# Mutating a minibinder against a Mytilus exonuclease domain-containing protein

Target, an exonuclease domain-containing protein from Mytilus: MWDEKIQPIHVMPLQPITPGASKVTGLTRIGNVLYRNGTPVPYQNKEECLKEFISWLPENAVLFGHNIKSFDTKIIIQALTEEDLLNGFKAKCNGFVDTLHVFRAAYPERKSEKKSFKQEELVKDFLGENFTYDAHNALGDVLALQELFGKAGFSLAHLQPHSFSVDFAYQTLINIEISNTNYESLKLLPISAGMTKKMAKSGLNIQHLKLAFRRGGVDGVCNVMSEENNGKVRVTKNKRF

Starting binder: MDDDDRDDDDDDDDDDDDDDAFLAAPPPFPDDLDGLELAFFSSRPGELVAKTPRGDVFILFFDGRR

Predicted starting complex, target first:
């Protein structure tokens, strides 16, 4: 059943809206007036908008989304952190479930059959090729996901392994930022971009390599690169590295 | 192979997920999901939407910058 309370909220940015952002969003700012597609709209600052989102959430909320672990949670957690609202969010939201991983685990034959786990393709397969939705906006995404999820009928046992906390999402964001910084420090080394990315994601930067070399030469670096934790090798077991 | 400048995520291939097992295992998230209040959630450039199953909708428009 529809609850008829739909009130779109517009964020007034503190900085000028670039032409590129304006083309994608339809937002322009002229003085203290915000326009969407040429029409003046009411607005609030980012902090006020995020506080309204937190207020809107039910108690003990869990947010379900497709491929949100890699994308959507980064966006929302970063915004909440920047406004000092993460603790308020945690008081309402217990965490997230990424439906991409749920479908991947439940339907492994799709990978062997080279079928996509993109939401649009799952919708076609589960709801029928004649089911259509607006795949160009977030409202269309959530409406279609609700129908898809209802058709799939997953139990709690299907969902639980693919859930994650707000704290985990925050740590993932921090790890991405650290990885990017590490990558920049290693970028000048004469090694492949793939190897550099693996090193950066594992927590290594150029200072760690310099220290390892100072302590044990080439063998010191190889030991760091082949280190194991949680049953996984850091970068490579290849001694030629 | 020098020709790996394309990200496989554009092909909806899950081979390149963010599971970095060397640094951390994902923590278990609540002891059970039973009793939690579900909301559907999605974002796109300039949009953030959440919806409860009963029809409450939250929509936020922004300039798409991060």
């Amino acid at each position: 059943m529809w609850d008829e309370k739909i009130q779109p909220i517009h964020v007034m940015p503190l900085q000028p809206i670039t032409p590129g952002a304006s083309k994608v969003t339809g937002l322009t700012r002229i003085g203290n007036v915000l326009y969407r597609n040429g029409t003046p709209v009411p607005y609030q600052n980012k902090e006020e908008c995020l506080k309204e989102f937190i207020s809107w959430l039910p108690e003990n909320a869990v947010l379900f989304g497709h491929n949100i672990k890699s994308f959507d949670t980064k966006i929302i957690i970063q915004a909440l952190t920047e406004e000092d609202l993460l603790n308020g969010f945690k008081a309402k939201c217990n965490g997230f479930v990424d439906t991409l991983h749920v479908f991947r685990a439940a339907y492994p034959e799709r990978k062997s059959e080279k079928k996509s786990f993109k939401q649009e393709e799952l919708v076609k397969d589960f709801l029928g090729e004649n089911f259509t939705y607006d795949a160009h906006n977030a409202l269309g995404d959530v409406l279609a996901l609700q129908e898809l999820f209802g058709k799939a009928g997953f139990s709690l046992a299907h969902l639980q392994p693919h859930s994650f906390s707000v704290d985990f999402a925050y740590q993932t964001l921090i790890n991405i930022e650290i990885s990017n910084t590490n990558y920049e420090s290693l970028k000048l080394l004469p090694i492949s971009a793939g190897m550099t990315k693996k090193m950066a994601k594992s927590g290594l930067n150029i200072q760690h390599l310099k220290l390892a070399f100072r302590r044990g030469g080439v063998d010191g670096v190889c030991n760091v690169m082949s280190e194991e934790n949680n049953g996984k090798v850091r970068v490579t077991k290849n001694k030629r590295f | 192979m020098d020709d790996d400048d394309r990200d496989d995520d554009d092909d909806d291939d899950d081979d390149d997920d963010d599971d970095d097992a060397f640094l951390a295992a994902p923590p278990p998230f609540p002891d059970d999901l039973d009793g939690l209040e579900l909301a559907f959630f999605s974002s796109r450039p300039g949009e953030l939407v959440a919806k409860t199953p009963r029809g409450d909708v939250f929509i936020l428009f922004f300039d798409g910058r991060r």

All structures and binding outcomes here are computed by a structure prediction model, and none is measured experimentally.

## D16K

Binder loop residue D16 has no stable target contact. How does reversing its charge compare with the template, the best design so far?

Prediction: The mutant scores level, so the template stays. K16 finds no lasting partner either, although binder D17 gains a salt bridge to target K201.

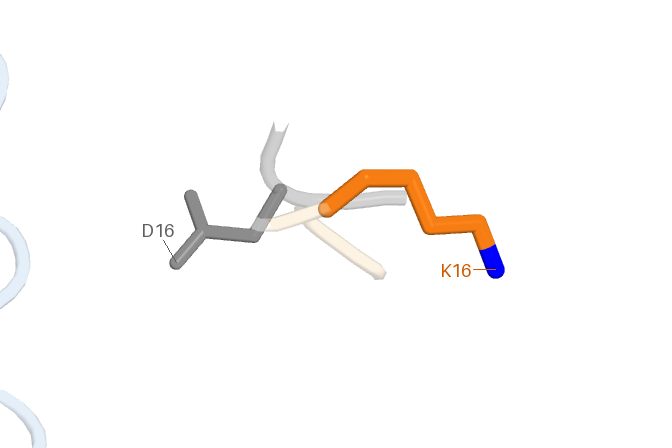
D16K, with no target residue nearby; close-ups show old side chains gray, new ones orange and target residues blue. These views use one predicted model apiece and draw its polar contacts as dashes; the text follows the consensus of the predictions, so the two can differ.

## F29L/F40L/K51L

Binder loop residue F29 rests on target N94, G95 and S163–S165. In the binder's first strand, F40 meets target F64, V142, L145, Q146 and F149; in its second, K51 touches target V142 and L143 and hydrogen-bonds to Q146. Can leucine replace all three?

Prediction: The combination is computed to be strongly unfavorable and is dropped. No reliable pose emerges. Smaller hydrophobic surfaces or the missing hydrogen bond could be responsible.

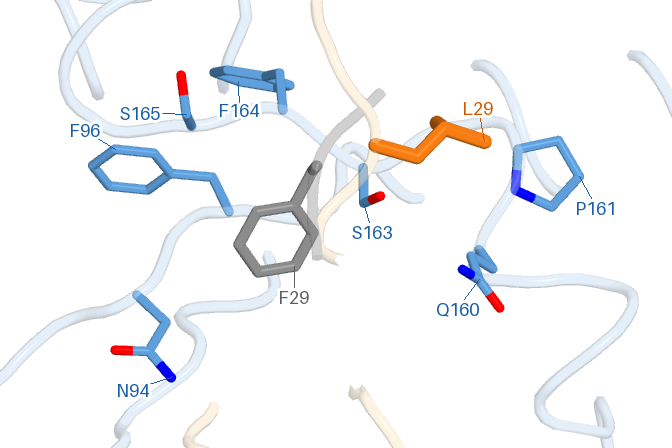
F29L near target N94 and S163–S165.

## D14I

The backbone of binder loop residue D14 hydrogen-bonds to target R104. What does a hydrophobic side chain do here?

Prediction: It is computed to be neutral and is not kept. I14 trades the bond for packing against target L100, while binder F22 and F29 lose some contact, so the changes may cancel.

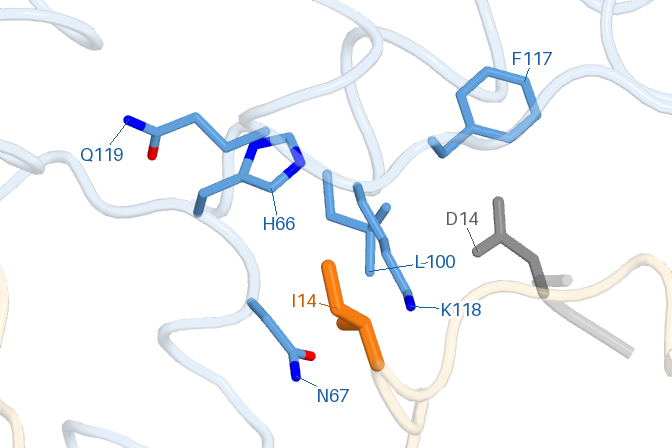
D14I near target L100 and F117.

## F41N

Binder F41, in the first strand, lies against target L63, D72 and I76 and pairs its backbone with F64. Does asparagine suit this site?

Prediction: The mutant scores far below the template, which stays. Its pose is uncertain. Asparagine can make the same backbone bonds, so the likely cost is a small polar group in largely hydrophobic surroundings.

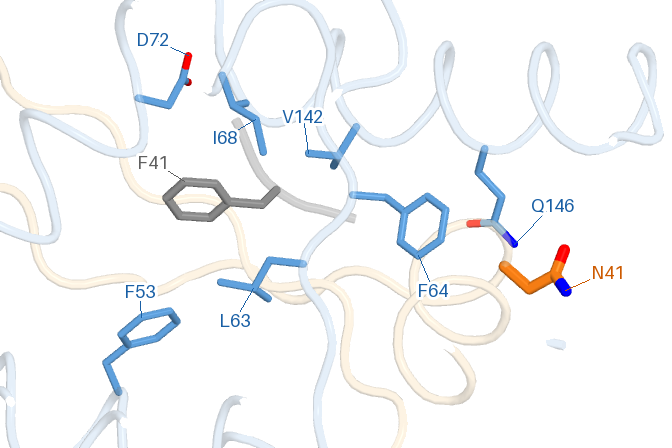
F41N near target L63, F64 and D72.

## F22T/E37L/V49Y/D63I

In the binder's loops, F22 touches target E227–N229, V233 and R234, E37 pairs its backbone with target N60 and V62, and D63 touches target P13 and I17. Second-strand V49 sits against target A138, L139 and V142. How do these four mutations fare?

Prediction: They are computed to be highly unfavorable and are discarded. No dependable pose forms. Tyrosine may crowd the V49 site, but no mutation is isolated.

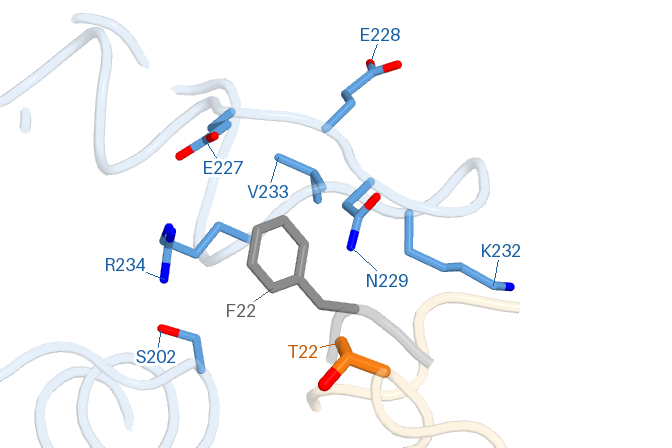
F22T near target E227–N229 and R234.

## F22L/S43L/A50R

Besides F22, this mutant changes two binder strand residues: S43, hydrogen-bonded to target D72, and A50, which touches target W56. Is there room for longer side chains at these two?

Prediction: The mutant falls far below the template and is set aside. Its placement is unclear. Leucine or arginine may be too bulky, though F22L could also contribute.

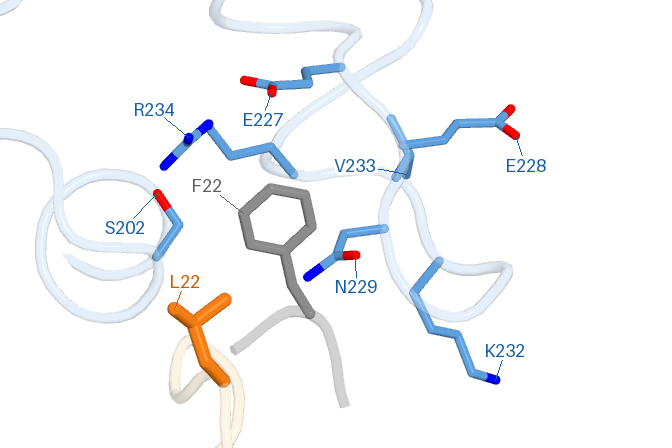
F22L near target E227–N229 and V233.

## F22Y/L38I/E47L

Binder F22 gains a hydroxyl, and first-strand L38, which touches target F64, becomes β-branched. Second-strand E47 contacts target N137 and hydrogen-bonds to the A138 backbone. What follows when all three change?

Prediction: The result is computed to be very unfavorable, without a trustworthy pose, and the template stands. Leucine cannot supply glutamate's side-chain hydrogen bond, which is one possible cause.

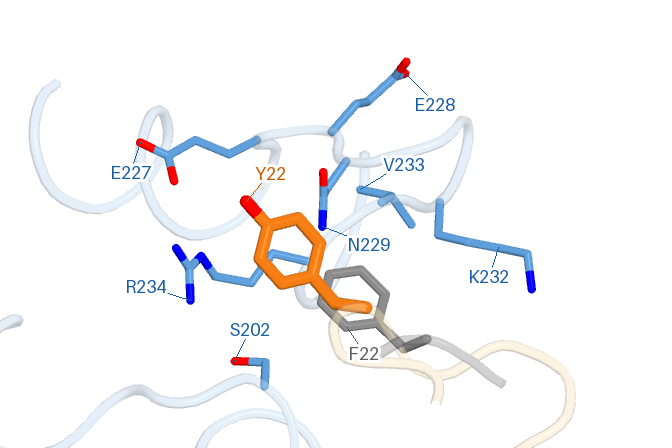
F22Y near target E227–N229 and R234.

## F29Y/R44Y/E47D/F58I

Alongside binder F29 and E47, two strand residues change. R44 forms a salt bridge with target D141 and hydrogen-bonds to the A135 backbone; F58 nestles against target I9, E52, F53 and W56. Does the interface accommodate this?

Prediction: This mutant scores far below the template and is not retained. The model cannot place it reliably. Losing a positive charge, shortening an acid or removing an aromatic ring could each matter.

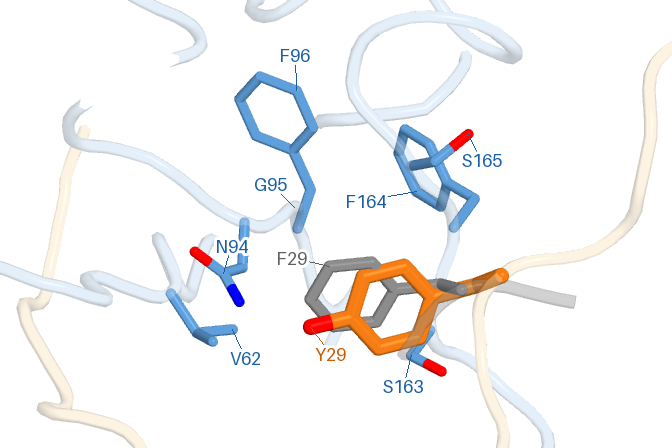
F29Y near target N94, G95 and F164.

## D5K/A25S/L60M/F61Y

Binder loop residues D5 and A25 lack stable target contacts. In the third strand, L60 touches target I9, V11 and C49, while F61 touches target P8, H10 and R36 and pairs with the I9 and V11 backbone. What do these replacements bring?

Prediction: The mutant scores above the template and replaces it. K5 forms a salt bridge with target D72, S25 grazes target F168, and M60 trades target I9 for L50. Y61 keeps the old contacts and adds a hydrogen bond to target R36. Binder S43 loses its side-chain bond to target D72. The new polar contacts may help, but credit cannot be divided.

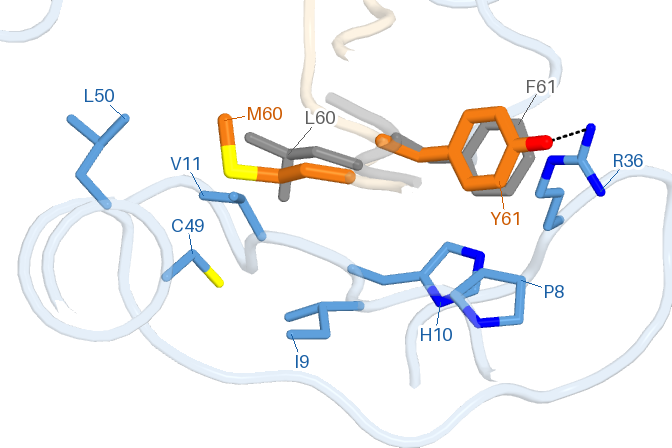
L60M and F61Y near target V11, R36 and C49.

## P27I

In this template, binder loop residue P27 has no lasting target contact. What changes with isoleucine?

Prediction: The mutation is computed to be favorable and enters the template. I27 settles against target V62, N94, G95 and S163–S165, roughly where binder F29 started, and its backbone hydrogen-bonds to target Q160 and S163. Binder F29 gains target L156 and L159, while F22 loses contacts. Isoleucine probably helps by filling this site and offering the backbone NH that proline lacks.

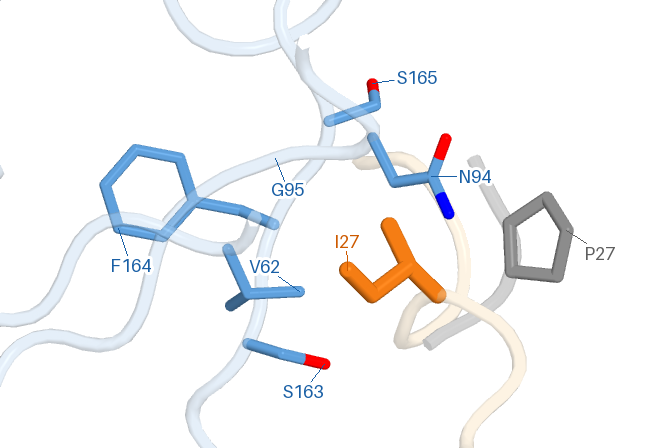
P27I near target V62, N94 and S163–S165.

## D13L

Binder D13, in a helix, only brushes target R104. Does leucine make a difference?

Prediction: The mutant roughly ties with the template, which stays. L13 merely skims target N67 and S70, probably burying little surface.

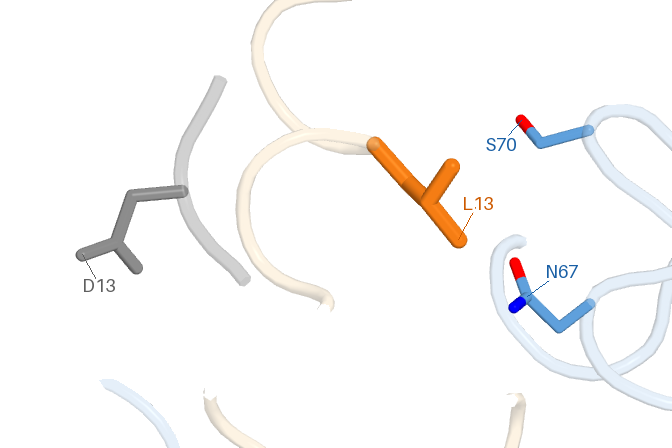
D13L near target N67 and S70.

## F22Y/L38I/S43V

Binder F22 now has no stable contact, L38 touches target F64 and F149, and S43 touches target D72 and I75, with a backbone bond to D72. How does this trio compare?

Prediction: It scores above the template and is carried forward. I38 and V43 keep those contacts, Y22 grazes target F168, and binder F41 gains packing on target F64. β-branched residues may steady the strand. The earlier loss with F22Y/L38I/E47L now points toward E47L, although the templates differ.

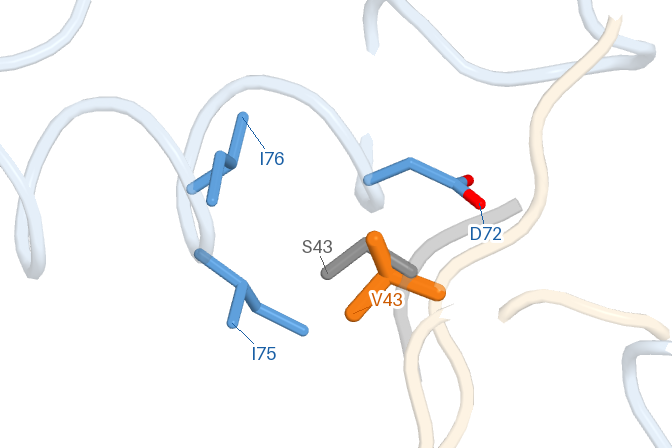
S43V near target D72, I75 and I76.

## D12F/P28W/F41L

Binder helix residue D12 forms a salt bridge with target R104, and loop residue P28 brushes target Q160. Binder F41 now contacts target L63, F64, I68, D72 and F96. What is the net effect of changing them?

Prediction: The set is computed to be neutral and is not adopted. F12 has no stable partner, W28 still only brushes Q160, and L41 retains just L63 and the F64 backbone pairing. Unlike asparagine, leucine may preserve enough hydrophobic character, though the other mutations could mask a cost.

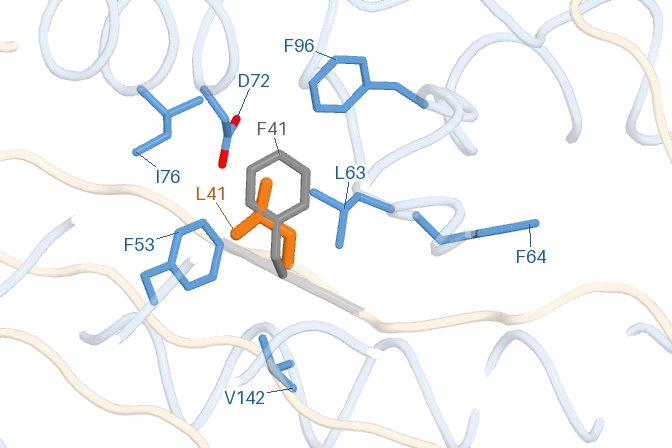
F41L near target L63, F64 and F96.

## P30M

Binder loop residue P30 makes slight contact with target L156. How does replacing this proline turn out?

Prediction: The mutant scores below the template and is dropped. M30 contacts target L156, Q160 and S163, with a backbone bond to Q160. However, binder I27 loses target V62 and N94, and binder F29 loses target L159. Proline may hold the loop in a shape that seats its neighbors.

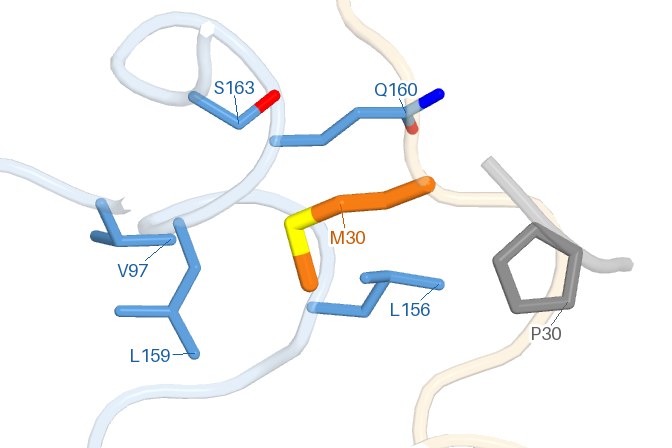
P30M near target L156, Q160 and S163.

## R6K

Binder loop residue R6 grazes target K118. Does a different positive side chain matter?

Prediction: The swap is computed to be neutral, leaving the template in place. K6 has no stable contact, suggesting a peripheral position.

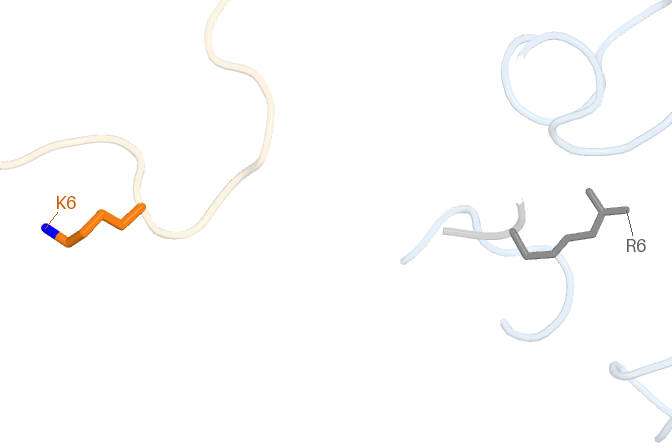
R6K, with no target residue close enough to draw.

## L33Y

Binder loop residue L33 rests on target L156. What does an aromatic ring do here?

Prediction: The mutant scores about even, and the template stays. Y33 additionally reaches target F149 and L159, while binder T52 loses target P58. The contacts do not explain why wider packing brings no gain.

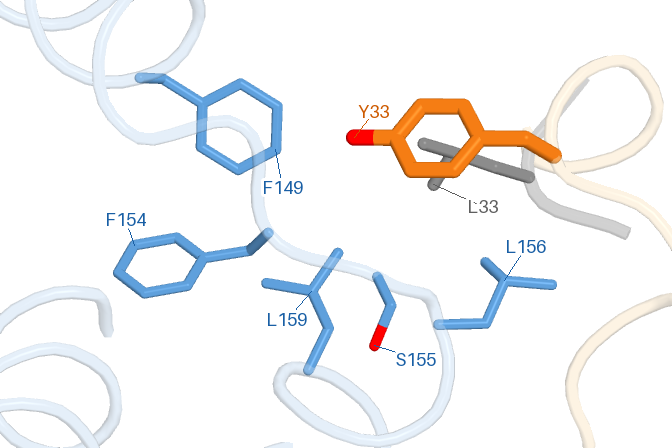
L33Y near target F149, L156 and L159.

## What the target wants

The best design carries D5K/F22Y/A25S/P27I/L38I/S43V/L60M/F61Y and scores far above the start in predicted binding.

Final binder: MDDDKRDDDDDDDDDDDDDDAYLASPIPFPDDLDGLEIAFFSVRPGELVAKTPRGDVFIMYFDGRR

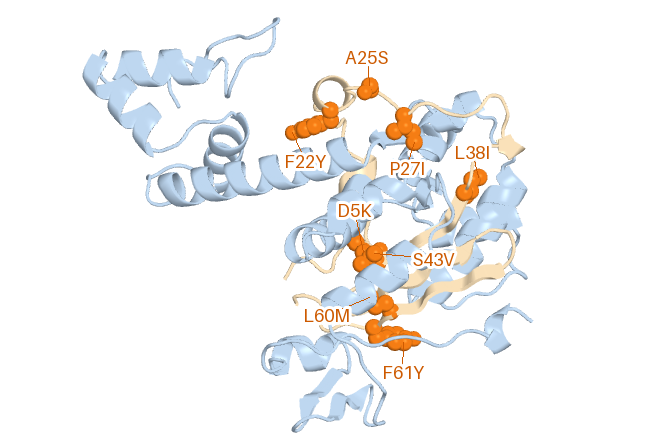
The final complex, with target pale blue, binder pale orange and mutated side chains as orange spheres.

The predictions favor binder strands that pair with the target backbone at V62 and F64, and at I9 and V11. Hydrophobic binder side chains line these strands: I38 and F40 against target F64 and F149, F41 against target L63, and F58 against target F53 and W56. Small residues at binder positions 43, 49 and 50, and the polar contacts of binder R44, E47 and K51, appear worth keeping, though all were changed only in groups.

In the binder loop, the predictions favor isoleucine at 27, beside target V62 and S163–S165, and proline at 30. They argue against a small polar residue at binder position 41 and against new contacts that unseat existing ones. Single mutations at binder positions 6, 13, 14, 16 and 33 make little predicted difference.